Single edits to a minibinder against an actinomycete ester cyclase

The starting design is a 72-residue minibinder that lays its β-strands and loops against an ester cyclase from Actinomycetes. All structures and binding effects described here are computed, not measured, and may be mistaken.

Target sequence: MTDIDSTTNADLEAFMHRFYTEFWNTGNVAAADDMIAEDLIHEFPPGWPTGREGFKKLVLTWRDAFPDLHEHVEFVMADGNRVLSRFRLTGTHQGNFYGIAPTGRSIDIHGVDVARLEDGKIVEYFYHEDTFGLFRQLGAFPEDYGSVAGTAVTSDEQSVTPR

Starting binder sequence: MENKYFNDEEEFNEFVEELEKDPGFQKYFSSSSEAFNDDLDYDWAALAKFEGKYYLIFALKNGIYAFLKLKQ

Backbone model:
Amino acid sequence: MTDIDSTTNADLEAFMHRFYTEFWNTGNVAAADDMIAEDLIHEFPPGWPTGREGFKKLVLTWRDAFPDLHEHVEFVMADGNRVLSRFRLTGTHQGNFYGIAPTGRSIDIHGVDVARLEDGKIVEYFYHEDTFGLFRQLGAFPEDYGSVAGTAVTSDEQSVTPR
Amino acid sequence: MENKYFNDEEEFNEFVEELEKDPGFQKYFSSSSEAFNDDLDYDWAALAKFEGKYYLIFALKNGIYAFLKLKQ
């Protein structure tokens, strides 16, 4: 009985490792047709394609900016038809990324994603990643940020204690 | 839009709620640090586009909240 449950979890974990190695880490968008449902549930930026086609755009957006992009899977955990992956994402900023010209800087950020699988394909996908750290590593914050971040909470440019 | 900094969460939330009603505002994606590393110096961040420019919206654990134009 426990062997069946363990095999099922191991199959889902193996699927997710293959998803990263065959799709995310290569940018081979054709691989998405075998692994991702056409009507994938995921919230993409306004104006993007929805579903599987949106996900193809997502990976290409990242890889156009970071040609050496690599998602390092630290662990994968499966429960039922859901799989959580903890990842570390690395790359060198060599293309336009959301308007930011190439900086040549490296990124190294952590995140998690959760996938729901049905009939051997991902049908729903979420992720959370270190978005703040990402743009900090790119040096994309305006110059006045460092002053504000180092200031006491009660002190800002509009809030001056009367004297 | 100018960079905006807040030290009052309610004021910041009201700003973001009004901004989200603007048809020119597009939130691209957001992430909460507690989902992957609760030891980081911020609580959450979101990438957004407004009036053709990209912004980061975020909450720091030291009580600073910001709407910040990225260098682009």

The binder's second strand and the following loop run along the target strand containing His128 and Glu129. Its later strands present mostly hydrophobic side chains to target Tyr98, Phe132, Phe135, Phe141 and Tyr145, and binder Asp41 forms a salt bridge with target Arg136. Each mutant carries one binder edit and is compared with the running best, initially the starting design.

The first mutant is F36Y. Binder Phe36, in a loop, rests on target residues 110–112 and 128–130, and its backbone hydrogen-bonds to Arg86. The predicted effect is negative. Tyrosine gains a hydrogen bond to the backbone of target Glu129 but leaves His110 and Val112. The site may have difficulty accommodating the extra hydroxyl.

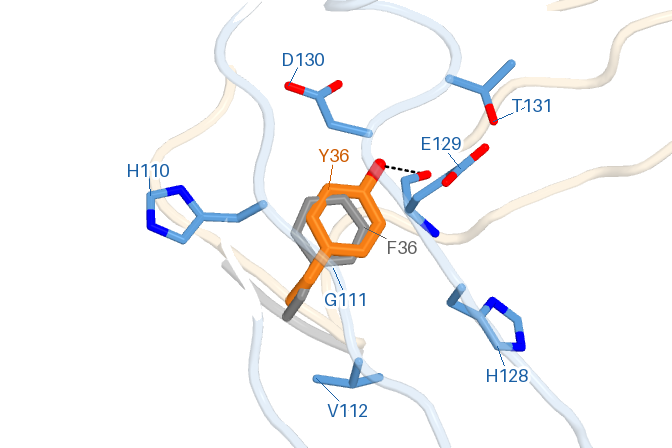
F36Y beside target His110, Val112 and Glu129, with the old side chain gray, the new one orange and target residues blue. In every panel, a dashed line is a polar contact in that particular model; the text counts only contacts that most of the models share.

S30E replaces a second-strand serine that only grazes target His128. Predicted binding is essentially unchanged. Glutamate makes equally little contact, which probably explains why its charge is tolerated. The edit is not kept.

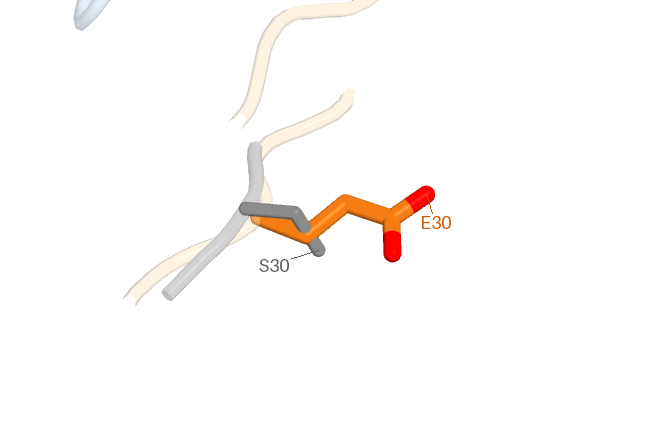
S30E, with no target residue near enough to draw.

G63V adds a side chain in the fifth strand, where glycine has no consistent contact with the target. The mutant is far less likely to bind, by the model, and cannot be placed on the target with confidence. Contacts offer no explanation, but the binder's fold may need glycine's small size or backbone freedom.

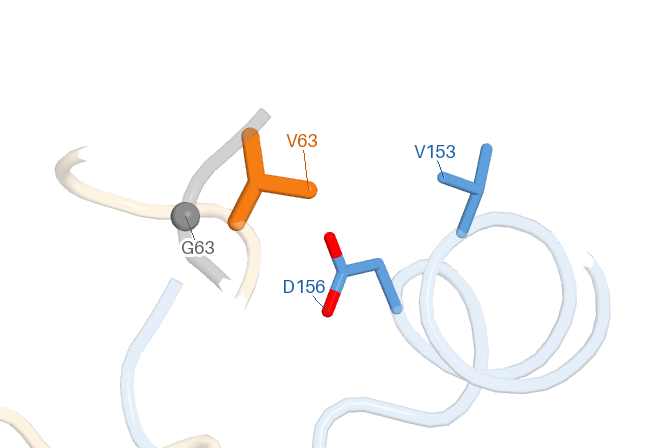
G63V near target Val153 and Asp156.

Y28F removes the hydroxyl from a second-strand tyrosine lying against target Pro45, Pro46 and Tyr98. Predicted binding is weaker. Phenylalanine retains Pro45 and Tyr98 but loses Pro46. That contact also disappears in the neutral S30E mutant, so the hydroxyl may contribute in a way the contacts do not reveal.

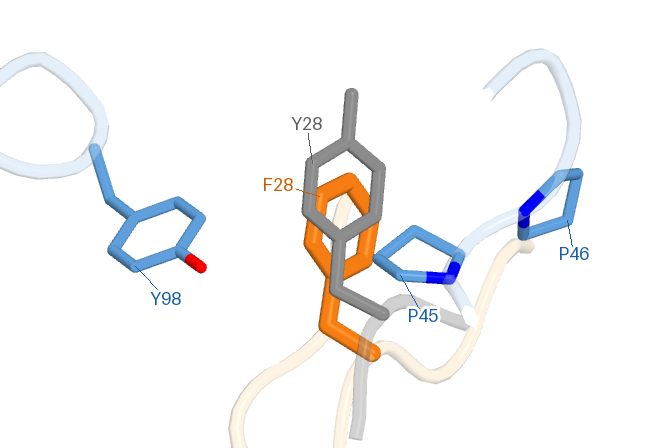
Y28F with target Pro45, Pro46 and Tyr98.

In L70F, the edited leucine sits in the binder's tail among target Ile100, Phe135, Ala140 and Phe141. The model rates this mutant less likely to bind. The ring no longer touches Phe141, and binder Tyr5 loses its hydrogen bond to target Asp144. A larger, stiffer side chain may disturb how this edge of the binder sits.

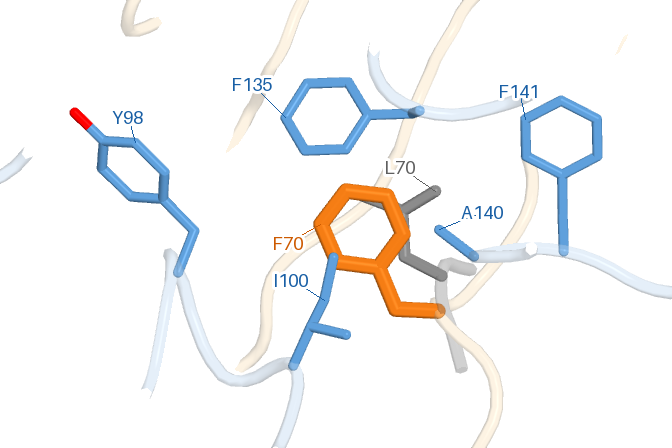
L70F among target Ile100, Phe135, Ala140 and Phe141.

L56E changes a fourth-strand leucine that meets target Phe132, Phe135 and Phe141. The predicted effect is strongly negative. Glutamate stays beside Phe135 and Phe141 but loses Phe132. The likely cost is stripping water from a carboxylate among aromatic rings that offer no compensating charge.

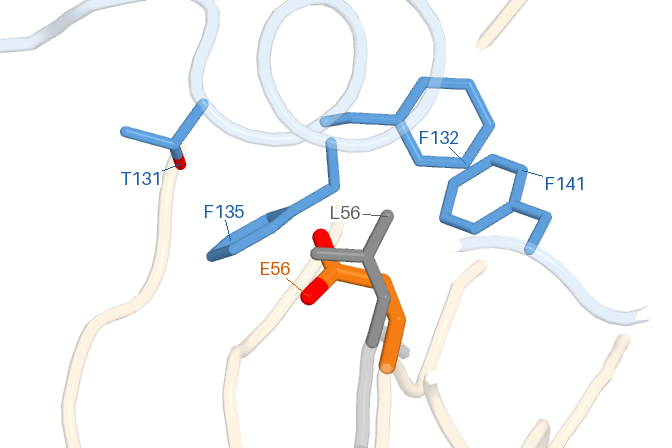
L56E facing target Phe132, Phe135 and Phe141.

F29L alters a second-strand phenylalanine in contact with target Tyr98 and Thr131. Predicted binding is much weaker. Leucine keeps Tyr98, loses Thr131 and reaches Trp62 and Phe135. Hydrophobicity alone seems insufficient here, perhaps because a flat ring fits this aromatic neighborhood better.

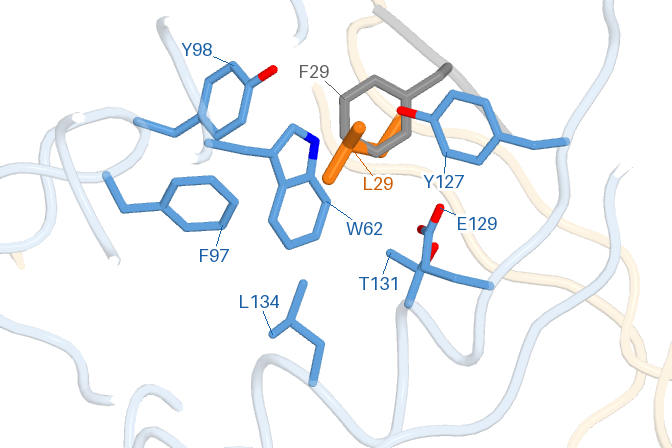
F29L with target Trp62, Tyr98 and Thr131.

K69H edits a fifth-strand lysine that brushes target Ala140 and Pro142. The predicted effect is neutral. Histidine only skims Ala140, suggesting that neither side chain contributes much. Lysine is retained.

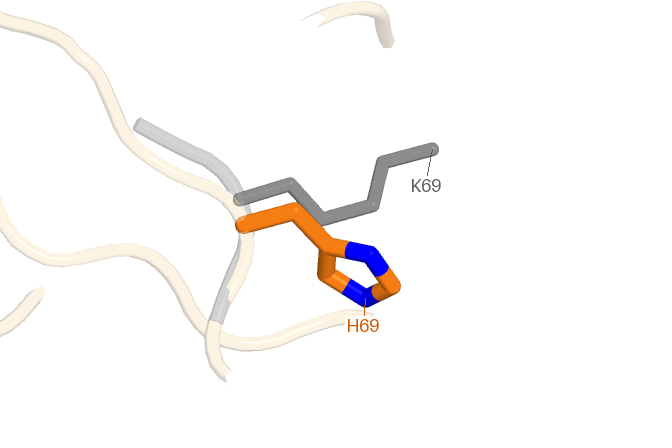
K69H, where no target residue lies close enough to be shown.

Q26I replaces a second-strand glutamine that leans on target Pro46. The mutant is about as likely to bind as the running best, by the model. Isoleucine touches the same proline, and this apparently peripheral site seems indifferent to the loss of polarity. Glutamine stays.

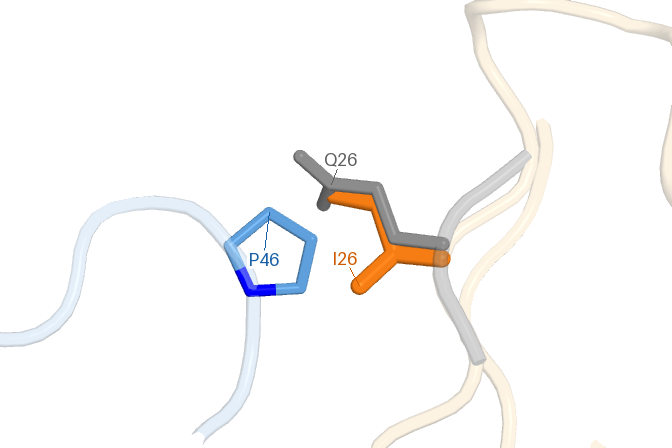
Q26I next to target Pro46.

F29Y returns to the binder phenylalanine touching target Tyr98 and Thr131. Predicted binding remains about the same. Tyrosine preserves both contacts, consistent with the ring being the important feature. The running best keeps phenylalanine.

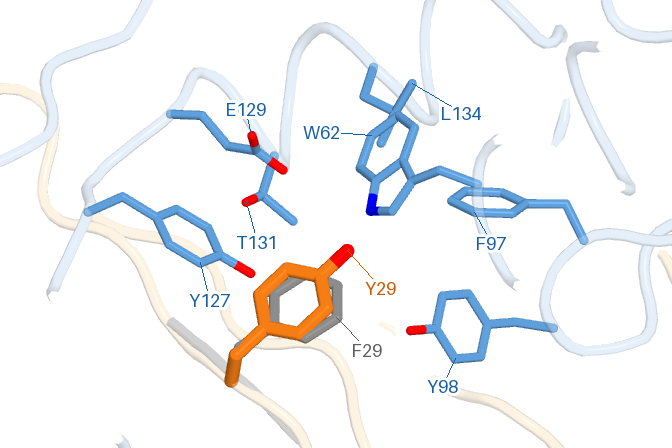
F29Y with target Trp62, Tyr98 and Thr131 nearby.

L47I moves the branch point of a third-strand leucine that lies on target Tyr98 and Phe135. The predicted effect is negative. Isoleucine keeps both partners and adds Thr131, while binder Phe29 leaves Tyr98 for target Pro45, Trp48 and Leu58. Branching nearer the backbone may fit less comfortably, although the contacts do not establish the cause.

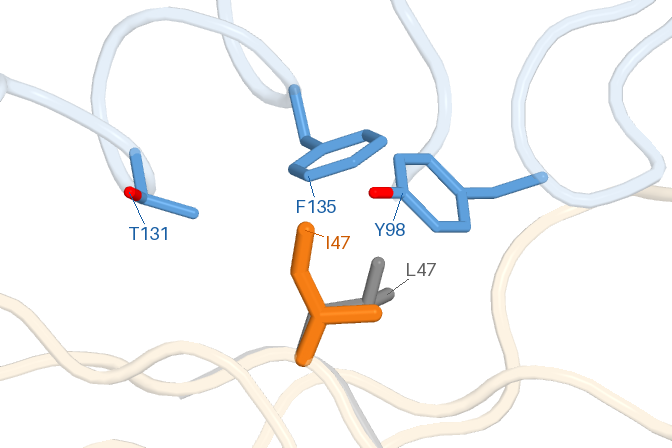
L47I against target Tyr98, Thr131 and Phe135.

L60F enlarges a fourth-strand leucine that touches target Phe132. This mutant is much less likely to bind, by the model. The ring instead meets target Tyr145, Val148 and Ala149, the binder shifts, and binder Ser31 and Ser32 lose their hydrogen bonds to target Glu129 and His128. The extra bulk probably cannot fit in the original pose.

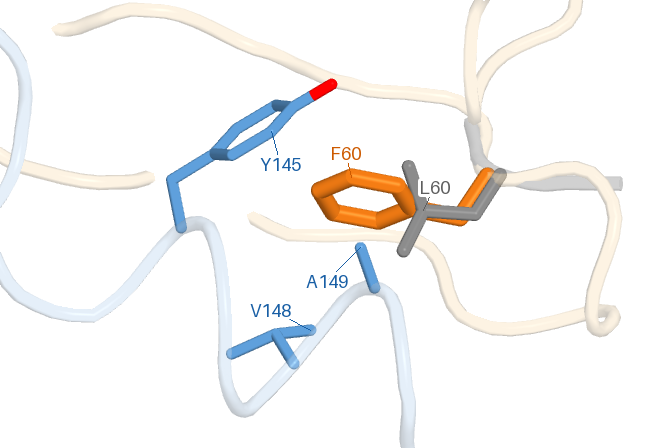
L60F near target Tyr145, Val148 and Ala149, with the old binder superimposed on the new pose.

Y42E replaces a loop tyrosine that hydrogen-bonds to target Asp130 and rests against both it and Phe132. Predicted binding is far weaker. The binder moves, leaving glutamate with only a glancing contact to target His128. The edit removes a ring and a hydrogen-bond donor, and its negative charge is probably repelled by Asp130.

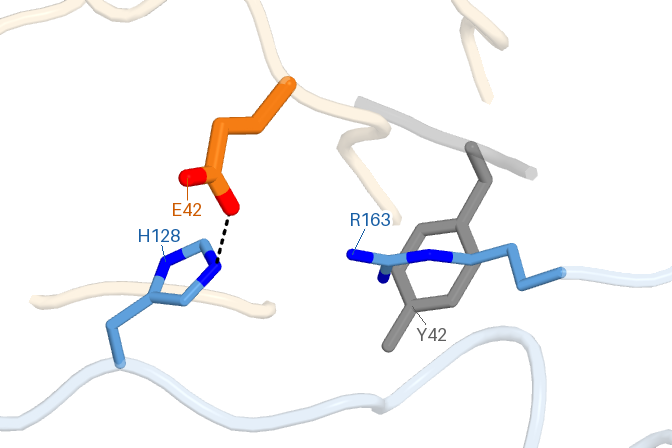
Y42E with target His128 and Arg163, the old binder overlaid on the new pose.

F58W expands a fourth-strand phenylalanine that contacts target Phe132 and Tyr145. The predicted effect is large and negative. No reliable pose emerges, so new contacts cannot be assigned. The indole may simply be too big for the space.

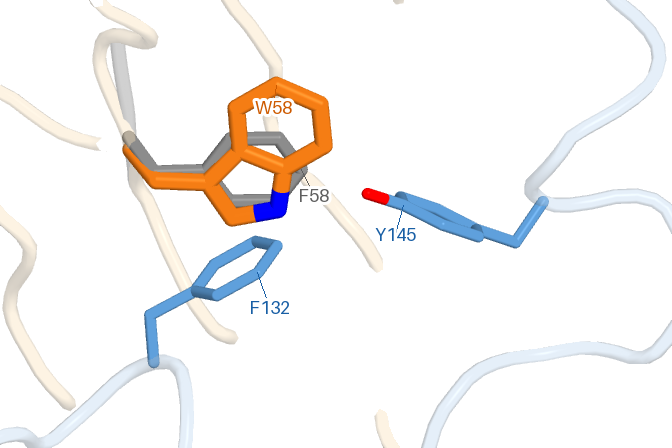
F58W beside target Phe132 and Tyr145.

Y28K revisits the binder tyrosine on target Pro45, Pro46 and Tyr98. The model finds this mutant far less likely to bind. Lysine abandons those partners for target Glu43 and Phe44 and hydrogen-bonds to Tyr127, while binder Ser31 and Ala35 lose touch with target His128. Together with Y28F, this suggests that both the ring and its hydroxyl matter.

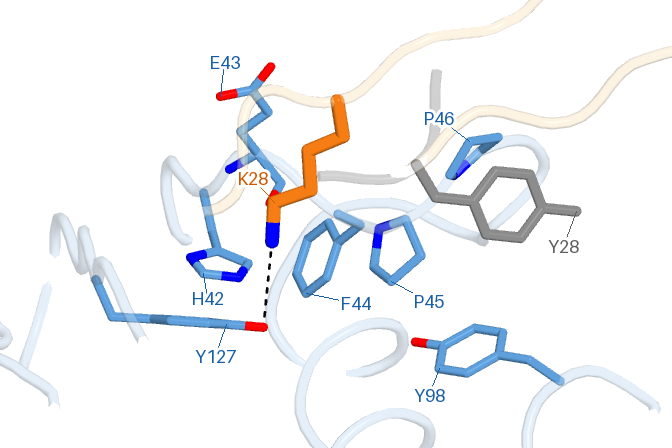
Y28K among target Glu43, Phe44, Pro45, Pro46, Tyr98 and Tyr127.

L68I changes a fifth-strand leucine lying against target Phe141, Pro142 and Tyr145. Predicted binding is stronger, and the mutant becomes the running best. Isoleucine keeps Phe141 and Pro142 but loses Tyr145. Binder Phe29 moves much as it does in L47I, so the contacts do not readily explain the gain. Isoleucine's preference for β-strands may help steady the binder.

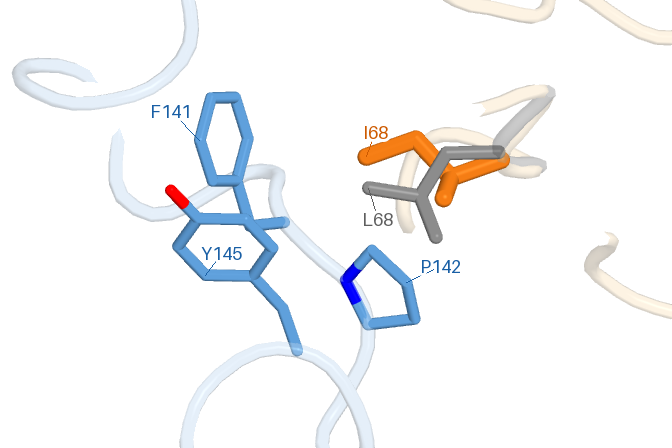
L68I with target Phe141, Pro142 and Tyr145.

I64L is made on the L68I background, where this fifth-strand isoleucine touches target Ala149. The predicted effect is positive, and the edit is carried forward. Leucine contacts both Val148 and Ala149, and binder Phe29 regains target Tyr98. Branching farther from the backbone probably lets the side chain cover more of the target helix.

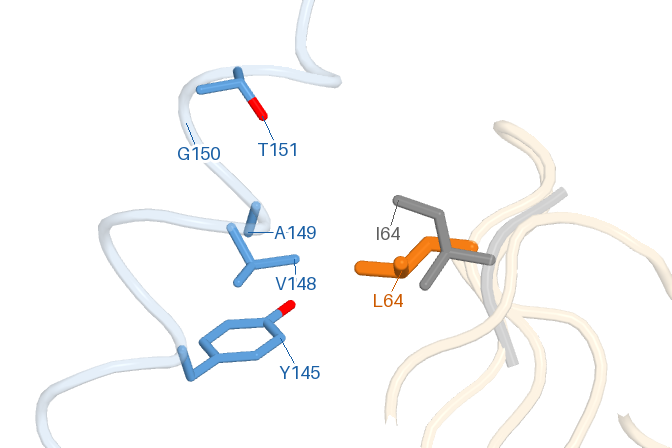
I64L beside target Tyr145, Val148 and Ala149.

F36I, added to L68I+I64L, replaces the loop phenylalanine spanning target residues 110–112 and 128–130. Predicted binding hardly changes, and the edit is not adopted. Isoleucine loses Gly111 and Val112 but keeps the backbone bond to Arg86, while binder Asn37 and Ser31 gain hydrogen bonds to target Arg86 and Thr131, respectively. The site apparently accepts a smaller nonpolar group more readily than tyrosine's added hydroxyl.

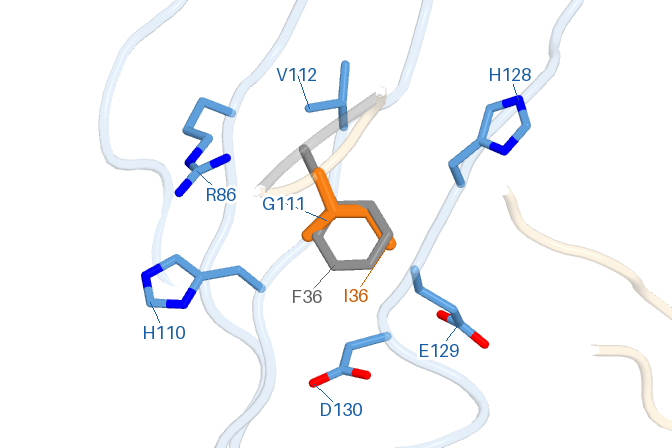
F36I with target Arg86, His110, Val112, His128 and Asp130.

F29M edits the binder phenylalanine that now touches target Pro45, Leu58 and Tyr98. The mutant is less likely to bind, by the model. Methionine keeps Tyr98 but exchanges the others for Trp62 and Thr131. As with leucine, a nonaromatic side chain seems a poor substitute for the ring.

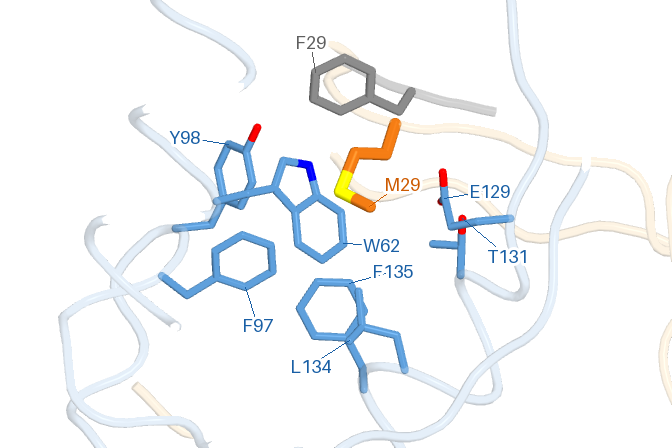
F29M near target Trp62, Tyr98 and Thr131.

The best design overall is L68I+I64L, which has a confidently modelled interface and stronger predicted binding than the starting design.

Final binder sequence: MENKYFNDEEEFNEFVEELEKDPGFQKYFSSSSEAFNDDLDYDWAALAKFEGKYYLIFALKNGLYAFIKLKQ

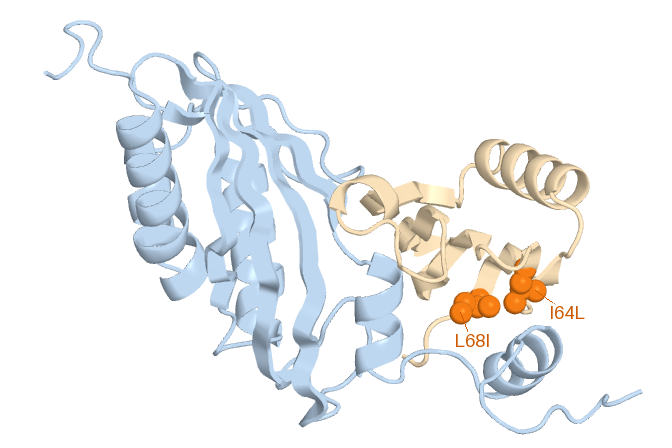
The final complex, with the target pale blue, the binder pale orange and the side chains that differ from the start as orange spheres.

For this target, the predictions favor closely fitted hydrophobic side chains over the patch formed by its Tyr98, Phe132, Phe135, Phe141 and Tyr145: binder leucines at 47, 56, 60 and 70, and phenylalanine at 58. Beside these, they favor isoleucine at 68 against target Phe141 and Pro142, and leucine at 64 against Val148 and Ala149. The binder does best with tyrosine at 28, phenylalanine or tyrosine at 29, phenylalanine or isoleucine at 36, and tyrosine at 42 to hydrogen-bond with target Asp130. Hydrogen bonds from binder Ser31 and Ser32 to the target strand persist in the best design, while binder positions 26, 30 and 69 tolerate the replacements tried.

The predictions disfavor glutamate at binder positions 42 and 56, lysine or phenylalanine at 28, leucine or methionine at 29, tyrosine at 36, isoleucine at 47, bulkier rings at 58, 60 and 70, and valine in place of Gly63.